The target is the PepSY domain-containing protein from Arenimonas.

Target sequence: MNLRHTPLALVLVLAAGSVAAQSVNGPADVESKLRAAGYTEVRDVEFDDGLWEAEVRAADGRWHDVAIVAADGELLDARGGRPLLTAAEITARLQAAGYATITDLELDDAIWEADAVAADGRRVEIRLNGHTGAVIDVEDDR

Starting nanobody: QVQLVESGGGLVQAEGSLRLSCLVSGDDFDNNKVGWYRQAPGKQREFVARIRRRGRTSYADSVRGRFTISKDNSKKTLYLQMGSLQPEDTAVYYCRLKSSERYWGQGTQVTVSS

Backbone model:
Amino acid sequence: MNLRHTPLALVLVLAAGSVAAQSVNGPADVESKLRAAGYTEVRDVEFDDGLWEAEVRAADGRWHDVAIVAADGELLDARGGRPLLTAAEITARLQAAGYATITDLELDDAIWEADAVAADGRRVEIRLNGHTGAVIDVEDDR
Amino acid sequence: QVQLVESGGGLVQAEGSLRLSCLVSGDDFDNNKVGWYRQAPGKQREFVARIRRRGRTSYADSVRGRFTISKDNSKKTLYLQMGSLQPEDTAVYYCRLKSSERYWGQGTQVTVSS
């Protein structure tokens, strides 16, 4: 199990009509979640800055990459039929969030990546959920 | 045809250093994610370090501060500078390029004696 921190106790609080999002804390959680989503085989699970990445075998027997957002367990699969936001939509969301000088915007499977300048002036690399536009990770650009 | 060829492995004593190289041909080395992985006997292959297409580096916690990944786009070569080596770093080290597919090298053996 490749975690940066001591494993956290997960406390589920269930309310009527809702299900709390659960963090994903290790490769076993990733494999379990992907198998529950219907993939027949999972391999090469690894963590990359807020995302669990893996290669999965689809029902047609072909392998492709997927990711799971570590913080809430959301599955990102470019071949899963959910629409992806366009570059223009991602740019607009980043500008509305206060980022400037957005460059090198690129879609990698279901993940948008960009370089930008944060409100505090730092140059940053941003990774976004390609389905929703939610920010997954922001790191100083080296 | 994509090829990745690792070199630089060998036998070294604990606290020693090695530099691994990986020559990549047949794909767009400059603009794709590249990295080092390792597999000790009887264990699953594990992530060591990577450079994403935008140049950002990431490291496994077990090697952070001791290993440095770098690349030279003109030579199409990925490097891993390994310092403060310990016996638990003993493994076959593989380089990987991720483009539309994942490509692996044949591996180079690193053995760290106590």

Every structure here, and every change in binding, came from a structure prediction model's view of the interface; nothing was measured in the lab.

The first candidate carried a single mutation, R54→Q, in CDR2 of the nanobody (numbering simply counts along each chain). What R54 had been touching could not be said, because the model had not settled on a way to dock the starting binder. The binding call, as predicted, was unchanged relative to the baseline, so R54 stayed. In the variant's own model, Q54 hydrogen-bonded to the target's D115 and packed against D115 and E125. Those contacts look reasonable for a polar side chain beside acids, but with no reliable starting pose to compare, they don't explain why the result was level.

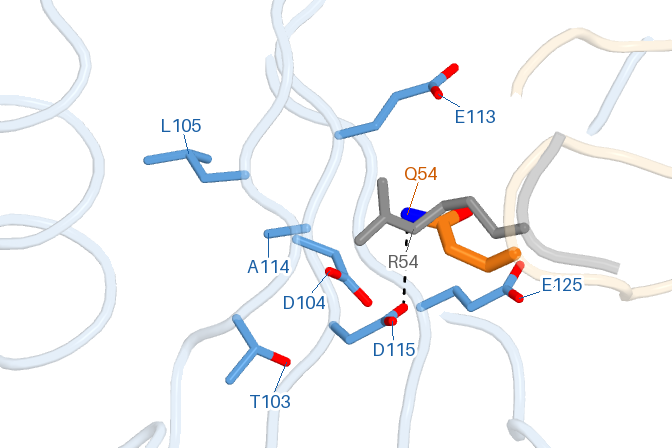
Close-up of R54→Q, with the old side chain in gray, the new one in orange and the target's residues, including D104, D115 and E125, in blue. These views use one predicted model apiece and draw its polar contacts as dashes; a bond that most other predictions lack is treated as absent in the text.

The next candidate changed a neighboring CDR2 position, R52→Y, with R54 back in place. R52 likewise had no dependable contacts to describe. The variant's affinity for the target was estimated to be far higher than the baseline's, and Y52 was carried forward. The model now placed the binder with confidence, and Y52 both hydrogen-bonded to and packed on the target's D48 and D49. A likely reason is that tyrosine offers an aromatic face as well as a polar hydroxyl, though an arginine might also have been expected to suit two acids.

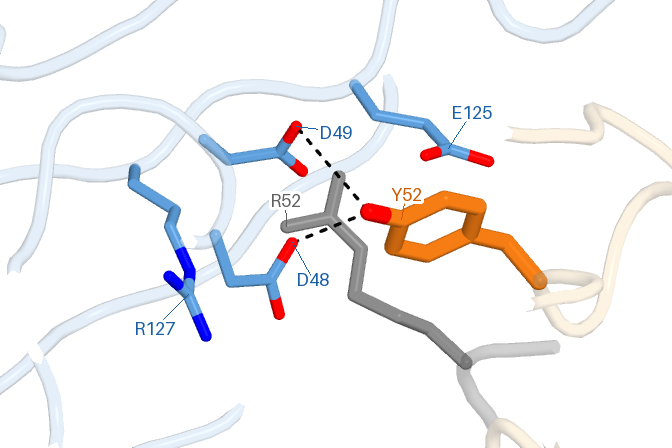
Close-up of R52→Y, with the target's D48, D49, E125 and R127 drawn.

Four mutations then came together: D28→I in CDR1, and Y52→G, R53→K and R54→Q in CDR2. In the baseline, D28 made no steady contact with the target, while Y52 held D48 and D49. R53 formed salt bridges with the target's E106 and D115 and hydrogen-bonded to the backbone of D104. R54 formed salt bridges with D104 and D115 and packed on D115 and D141, despite sitting near the like-charged R123. For this set, predicted binding went down, and by a wide margin, so none of it was kept. The model lost its confident pose, leaving no new contacts to read. Removing the tyrosine side chain and one arginine's charge probably hurt, but the set can't say which change mattered most.

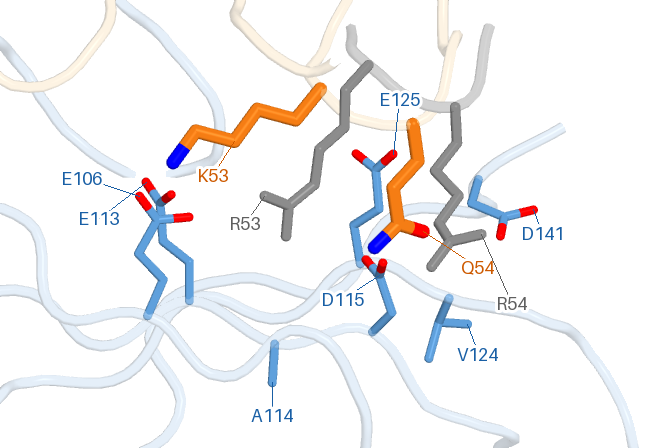
Close-up of R54→Q and R53→K, with the variant laid onto the earlier design's pose and the target's E106, D115, E125 and D141 among the residues drawn.

R54→Q was then tried alone on the Y52 baseline. Here R54 had defined work to do: salt bridges to the target's D104 and D115, and packing on D115 and D141, with the target's R123 close by. The binding call was a prediction of much weaker binding relative to the baseline, and R54 was retained. No reliable pose came back for Q54. Glutamine is polar but uncharged, so it could not have replaced the salt bridges, which is the simplest explanation.

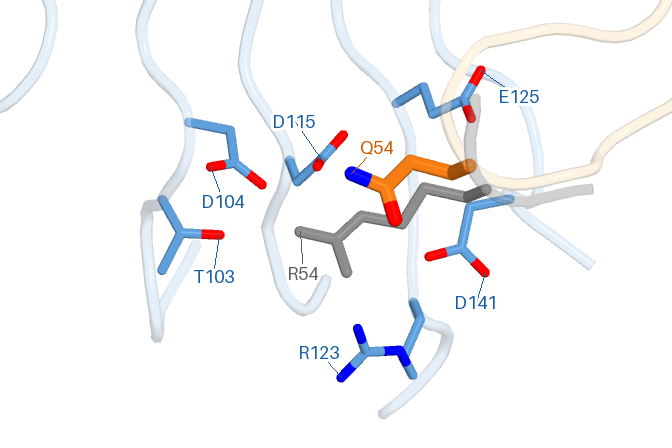
Close-up of R54→Q, with the variant laid onto the earlier design's pose and the target's D104, D115, R123 and D141 among the residues drawn.

Attention moved to CDR3 with E101→F. In the baseline, E101 had no steady contact with the target. The variant's affinity was nonetheless estimated to be far lower than the baseline's, and E101 stayed. The model no longer docked the binder with any certainty, so F101 had no contacts to report. Nothing in the baseline's contacts accounts for so large a drop; losing a negative charge opposite an acidic surface would not, by itself, be expected to hurt.

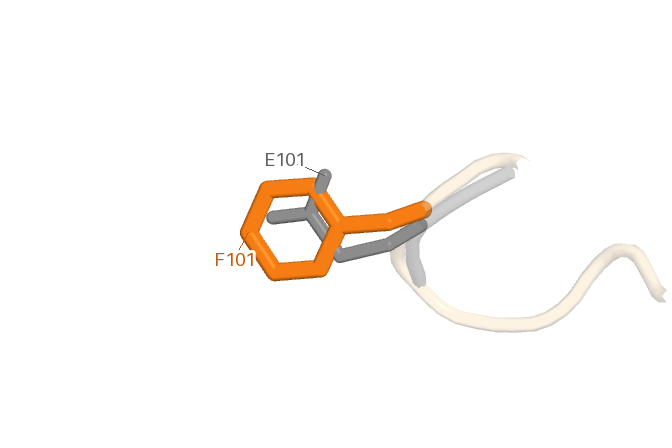
Close-up of E101→F, with the variant laid onto the earlier design's pose and no target residue close enough to be drawn.

In CDR1, the next mutation was K33→D. K33 formed a salt bridge with the target's D48, though it also lay near R127, which carries the same charge. Predicted binding went down, plainly though not drastically, and K33 was kept. D33 made no steady contact, and the binder shifted on the target. R53 exchanged its salt bridge to D115 for one to D108. R54 lost its salt bridge to D104 but hydrogen-bonded to that residue's backbone and packed on it, while Y52 lost its packing on D49. Reversing the charge beside D48 likely turned an attraction into a repulsion.

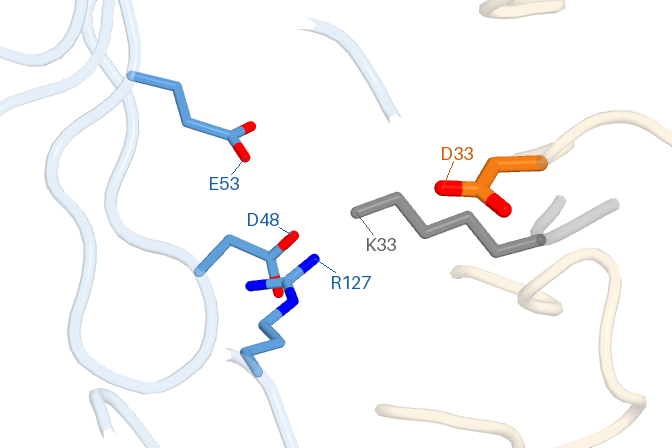
Close-up of K33→D, with the target's D48, E53 and R127 drawn.

Another four-part candidate stayed within CDR2 and its edge: R54→L, R56→G, S58→F and Y59→D. R54 had the acidic partners already described. R56 formed salt bridges with the target's D49 and E125 and packed on E139, D141 and R142. S58 and Y59 had no steady contact with the target. The binding call was again a prediction, this time of far weaker binding relative to the baseline, and the set was dropped. With no trustworthy pose, the new side chains can't be assigned contacts. Two arginines that paired with acids had gone at once, a plausible cause, but the contributions can't be separated.

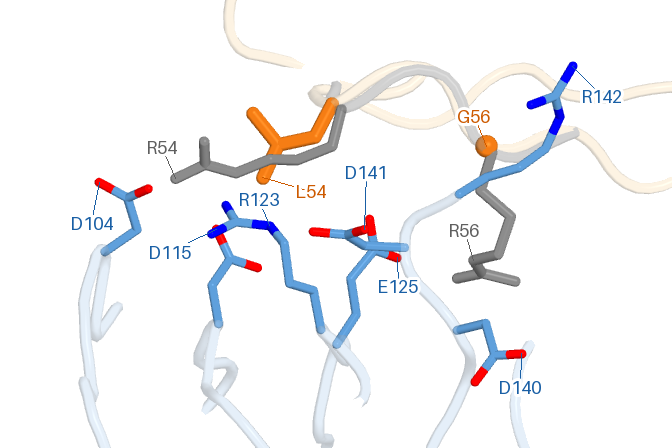
Close-up of R56→G and R54→L, with the variant laid onto the earlier design's pose and the target's D104, D115, E125 and D141 among the residues drawn.

R53→Y tested the middle of CDR2 alone. R53 paired with the target's E106 and D115 through salt bridges and reached the backbone of D104 with a hydrogen bond. The variant's affinity was estimated to be far lower than the baseline's, so R53 remained. Y53 had no dependable placement. Tyrosine had suited the neighboring position 52, but it carries no positive charge to answer E106 and D115, and that is probably what was missed here.

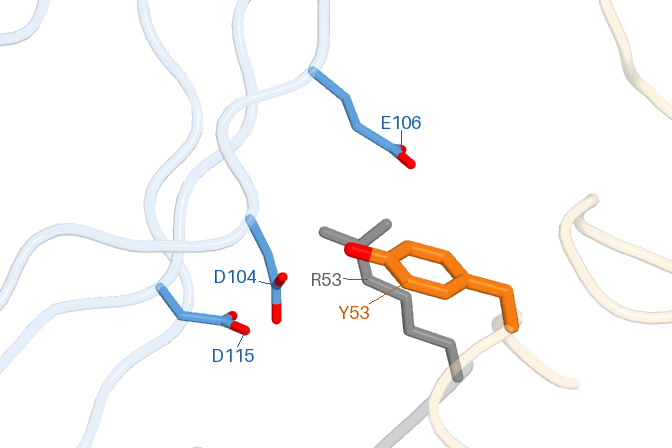
Close-up of R53→Y, with the target's D104, E106 and D115 drawn.

Next came R54→E, at the arginine that bridged to the target's D104 and D115 and packed on D115 and D141. Predicted binding went down sharply, and the baseline kept R54. The model gave no firm pose for the variant. Glutamate would set a negative charge among acids, so repulsion is the likely reason; the nearby R123 evidently did not make up for it.

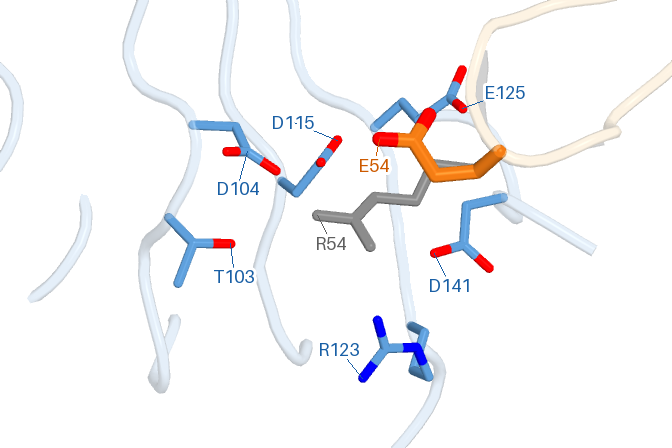
Close-up of R54→E, with the variant laid onto the earlier design's pose and the target's D104, D115, R123 and D141 among the residues drawn.

R102→K was a gentler swap in CDR3, keeping the positive charge. R102 formed a salt bridge with the target's D65. The binding call came out as much weaker, in prediction, relative to the baseline, and R102 stayed. Yet K102 kept the salt bridge to D65, added one to E55 and packed on E55. Elsewhere, R54 gained a salt bridge to D141 and Y52 lost its packing on D49. On contacts alone this looks like a fair trade, so they don't explain the size of the loss.

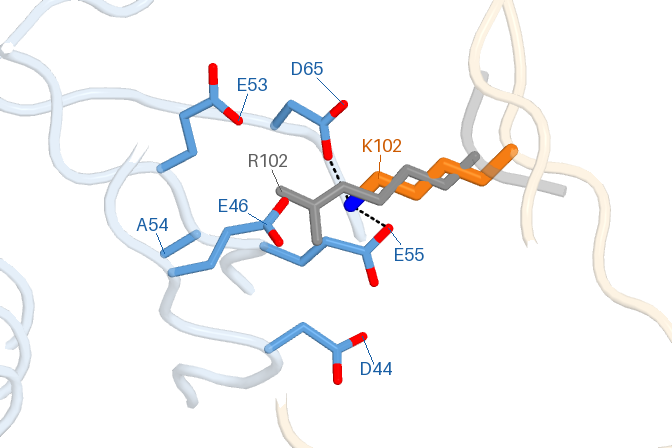
Close-up of R102→K, with the target's D44, E53, E55 and D65 among the residues drawn.

Position 52 returned with Y52→S. Y52 was the CDR2 residue that hydrogen-bonded to and packed on the target's D48 and D49. The variant's affinity was estimated to be far lower than the baseline's, and the tyrosine was kept. The model lost its hold on the pose. Serine retains a hydroxyl but has no aromatic ring, which suggests that the polar group alone was not enough.

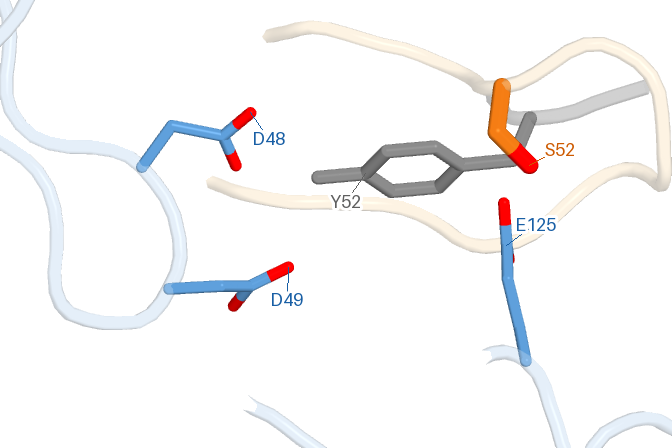
Close-up of Y52→S, with the target's D48, D49 and E125 drawn.

The following candidate combined K33→Q in CDR1 with Y52→G, R53→K and S58→A in CDR2. In the baseline, K33 bridged to the target's D48, Y52 held D48 and D49, and R53 bridged to E106 and D115 and hydrogen-bonded to the backbone of D104. S58 made no steady contact. Predicted binding went down by a large margin, and all four changes were discarded. No confident docking emerged. The loss of the tyrosine side chain is a likely contributor, given the serine result, but this set doesn't isolate it.

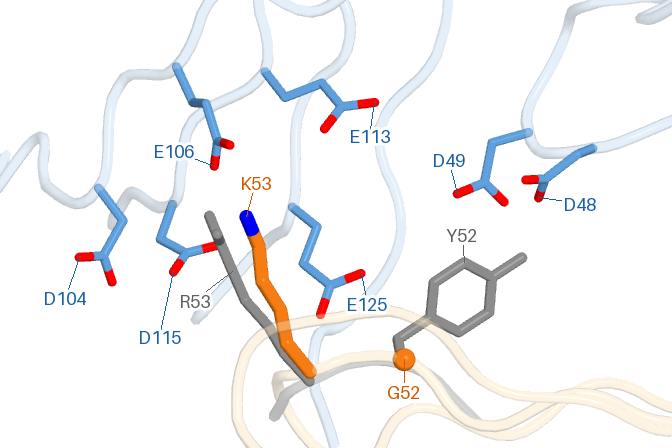
Close-up of R53→K and Y52→G, with the variant laid onto the earlier design's pose and the target's D48, D49, E106 and D115 among the residues drawn.

R50→N was tried at the start of CDR2. R50 formed salt bridges with the target's E46 and D48 and packed on D48. The binding call, again computed, was far weaker relative to the baseline, so R50 remained. N50 managed a hydrogen bond to E46, and the pose shifted. K33 swapped its salt bridge to D48 for bridges to E46 and E53, moving away from R127, and Y37 packed on D44, while Y52 lost its packing on D49. Asparagine is shorter and uncharged, so the likely cost was R50's pairing with two acids, which the new contacts did not offset.

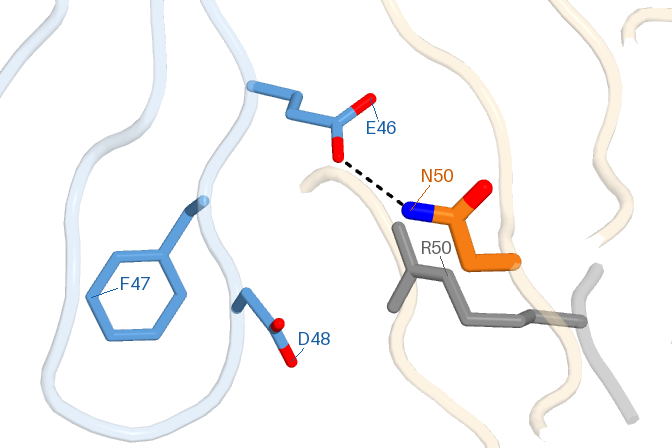
Close-up of R50→N, with the target's E46, F47 and D48 drawn.

Y52→N put another small polar residue in place of the tyrosine that sat on the target's D48 and D49. The variant's affinity was estimated to be lower than the baseline's, a plain drop but not among the severest, and Y52 stayed. N52 hydrogen-bonded to E125 instead. K33 gained a salt bridge to E53, R50 a hydrogen bond to the backbone of F47, and R54 packing on E125, while R53 lost its salt bridge to D115 and R54 its packing on D141. Asparagine can hydrogen-bond but lacks an aromatic face, which probably left the D48 and D49 site poorly filled.

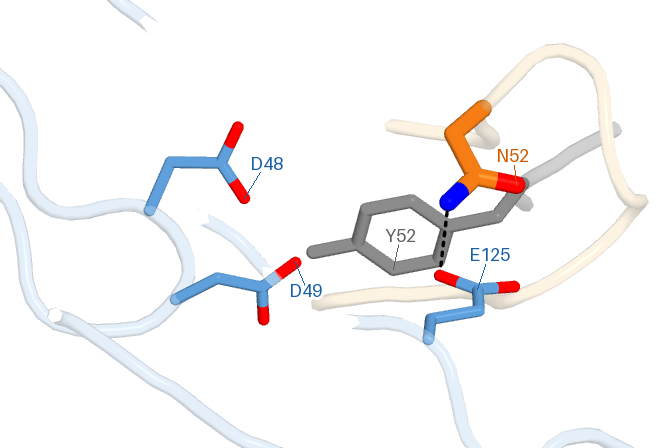
Close-up of Y52→N, with the target's D48, D49 and E125 drawn.

A further combination joined K33→P in CDR1, Y52→G and R54→Q in CDR2, and E101→T in CDR3. K33 bridged to the target's D48, Y52 held D48 and D49, and R54 bridged to D104 and D115; E101 touched nothing steadily. Predicted binding went down heavily, and the baseline was unchanged. The model offered no dependable pose. R54→Q had been costly alone on this background, so it may well have contributed, but the share of each change is unknown.

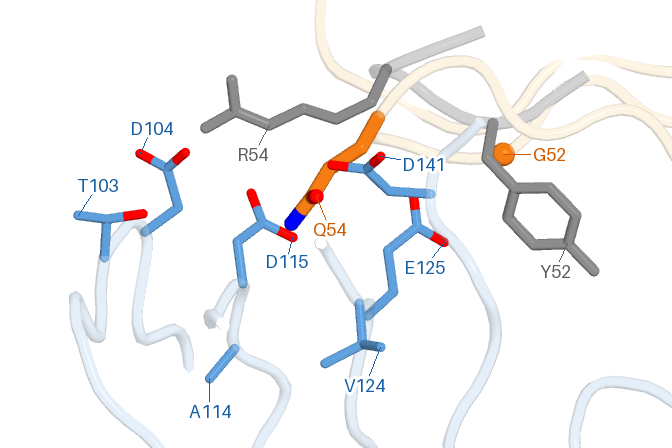
Close-up of R54→Q and Y52→G, with the variant laid onto the earlier design's pose and the target's D104, D115, E125 and D141 among the residues drawn.

S100→G made a minimal change in CDR3, where S100 had no steady contact with the target. The binding call was predicted to be improved relative to the baseline, and G100 was carried forward alongside Y52. G100 came only marginally within reach of the target's D65, D108 and D109. Glycine's small size may have let the loop sit more comfortably, but such faint contacts don't really explain the gain.

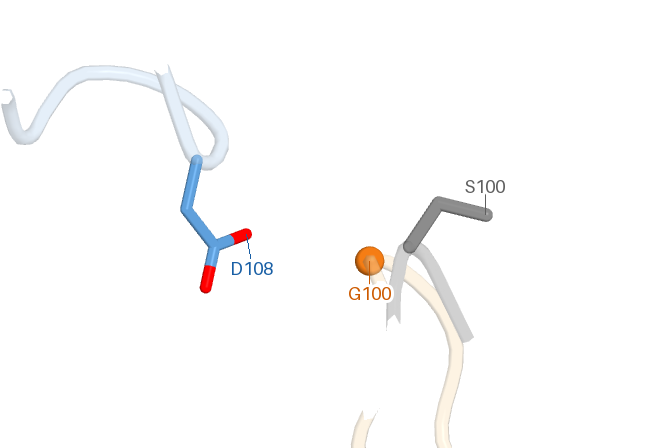
Close-up of S100→G, with the target's D108 drawn.

On that new baseline, four mutations were made together: K33→Q in CDR1, R54→K in CDR2, and S99→D and E101→F in CDR3. K33 bridged to the target's D48 near R127. R54 bridged to D115 and packed on D141, with R123 nearby. Neither S99 nor E101 had a steady contact. The variant's affinity was estimated to be higher than the baseline's, and all four changes were adopted. K54 kept the salt bridge to D115 and packed on E125. F101 packed on R62, H64 and R79, while Q33 and D99 made only slight contact with D48 and R79 respectively. As the pose shifted, R53 traded D115 for salt bridges to D108 and E113 and packed on D108; R56 lost its salt bridge to E125 and its packing on E139. The new aromatic packing may have helped, but the four effects were never separated.

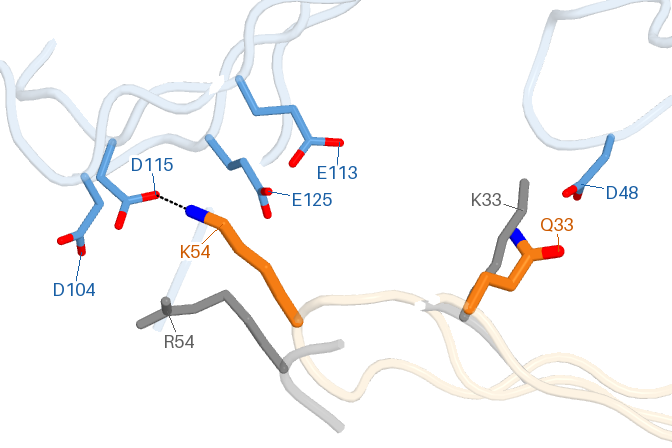
Close-up of R54→K and K33→Q, with the old binder laid onto the new pose and the target's D48, D104, D115 and E125 among the residues drawn.

This was the best design of the run, predicted to bind far better than the starting nanobody, with a confidently modelled interface. It differs from the start by K33→Q, R52→Y, R54→K, S99→D, S100→G and E101→F.

Final nanobody: QVQLVESGGGLVQAEGSLRLSCLVSGDDFDNNQVGWYRQAPGKQREFVARIYRKGRTSYADSVRGRFTISKDNSKKTLYLQMGSLQPEDTAVYYCRLKDGFRYWGQGTQVTVSS

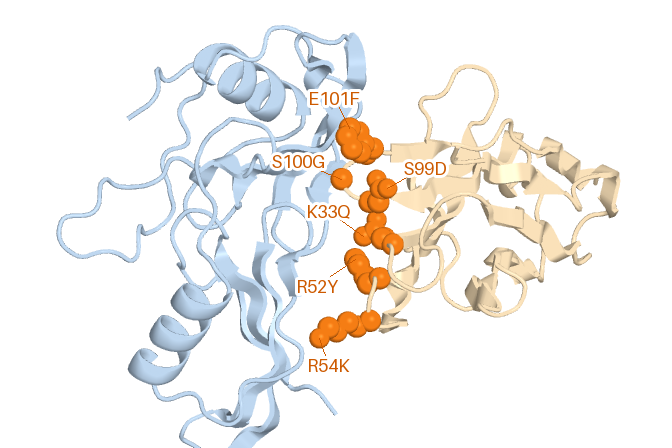
The whole final complex, with the target in pale blue, the binder in pale orange and the side chains that differ from the start shown as orange spheres.

Taken together, the predictions favor a binder that meets this target's acidic surface with well-placed positive charge. In the final model, R50 paired with the target's E46 and D48, R53 with E106, D108 and E113, K54 with D115, and R56 with D49. The single mutations support keeping arginine at 50 and 53. At 54, the positive charge seems to matter more than the exact residue: neutral glutamine and acidic glutamate were both costly on the Y52 background, whereas lysine was accepted, albeit within a favorable set. R56 was only ever changed in company, so its own value is unproven.

Position 52 favored tyrosine, which hydrogen-bonded to and packed on D48 in the final model. Arginine, serine and asparagine all ranked lower there, and glycine appeared only in sets that failed. An aromatic ring with a polar group is the best-supported choice.

In CDR3, R102 paired with D65, hydrogen-bonded to the backbone of D44 and packed on A54 and E55. It should be kept, since even lysine was predicted to be much worse, for reasons the contacts don't reveal. R96 and K98 also formed salt bridges, with E46 and E53, but were never varied. Glycine at 100 was favored, and its backbone hydrogen-bonded to that of D65 in the final model.

Position 101 calls for caution. Phenylalanine was harmful alone on the earlier baseline, yet belonged to the successful set, where it packed on R62, H64 and R79. Its benefit, if any, appears to depend on context. At 33, an acid beside D48 is best avoided; glutamine was tolerated in the final combination, but not shown to be better than lysine by itself. Overall, the predictions warn most clearly against removing or reversing positive charge where CDR2 meets the target's acids, and against giving up the tyrosine at 52.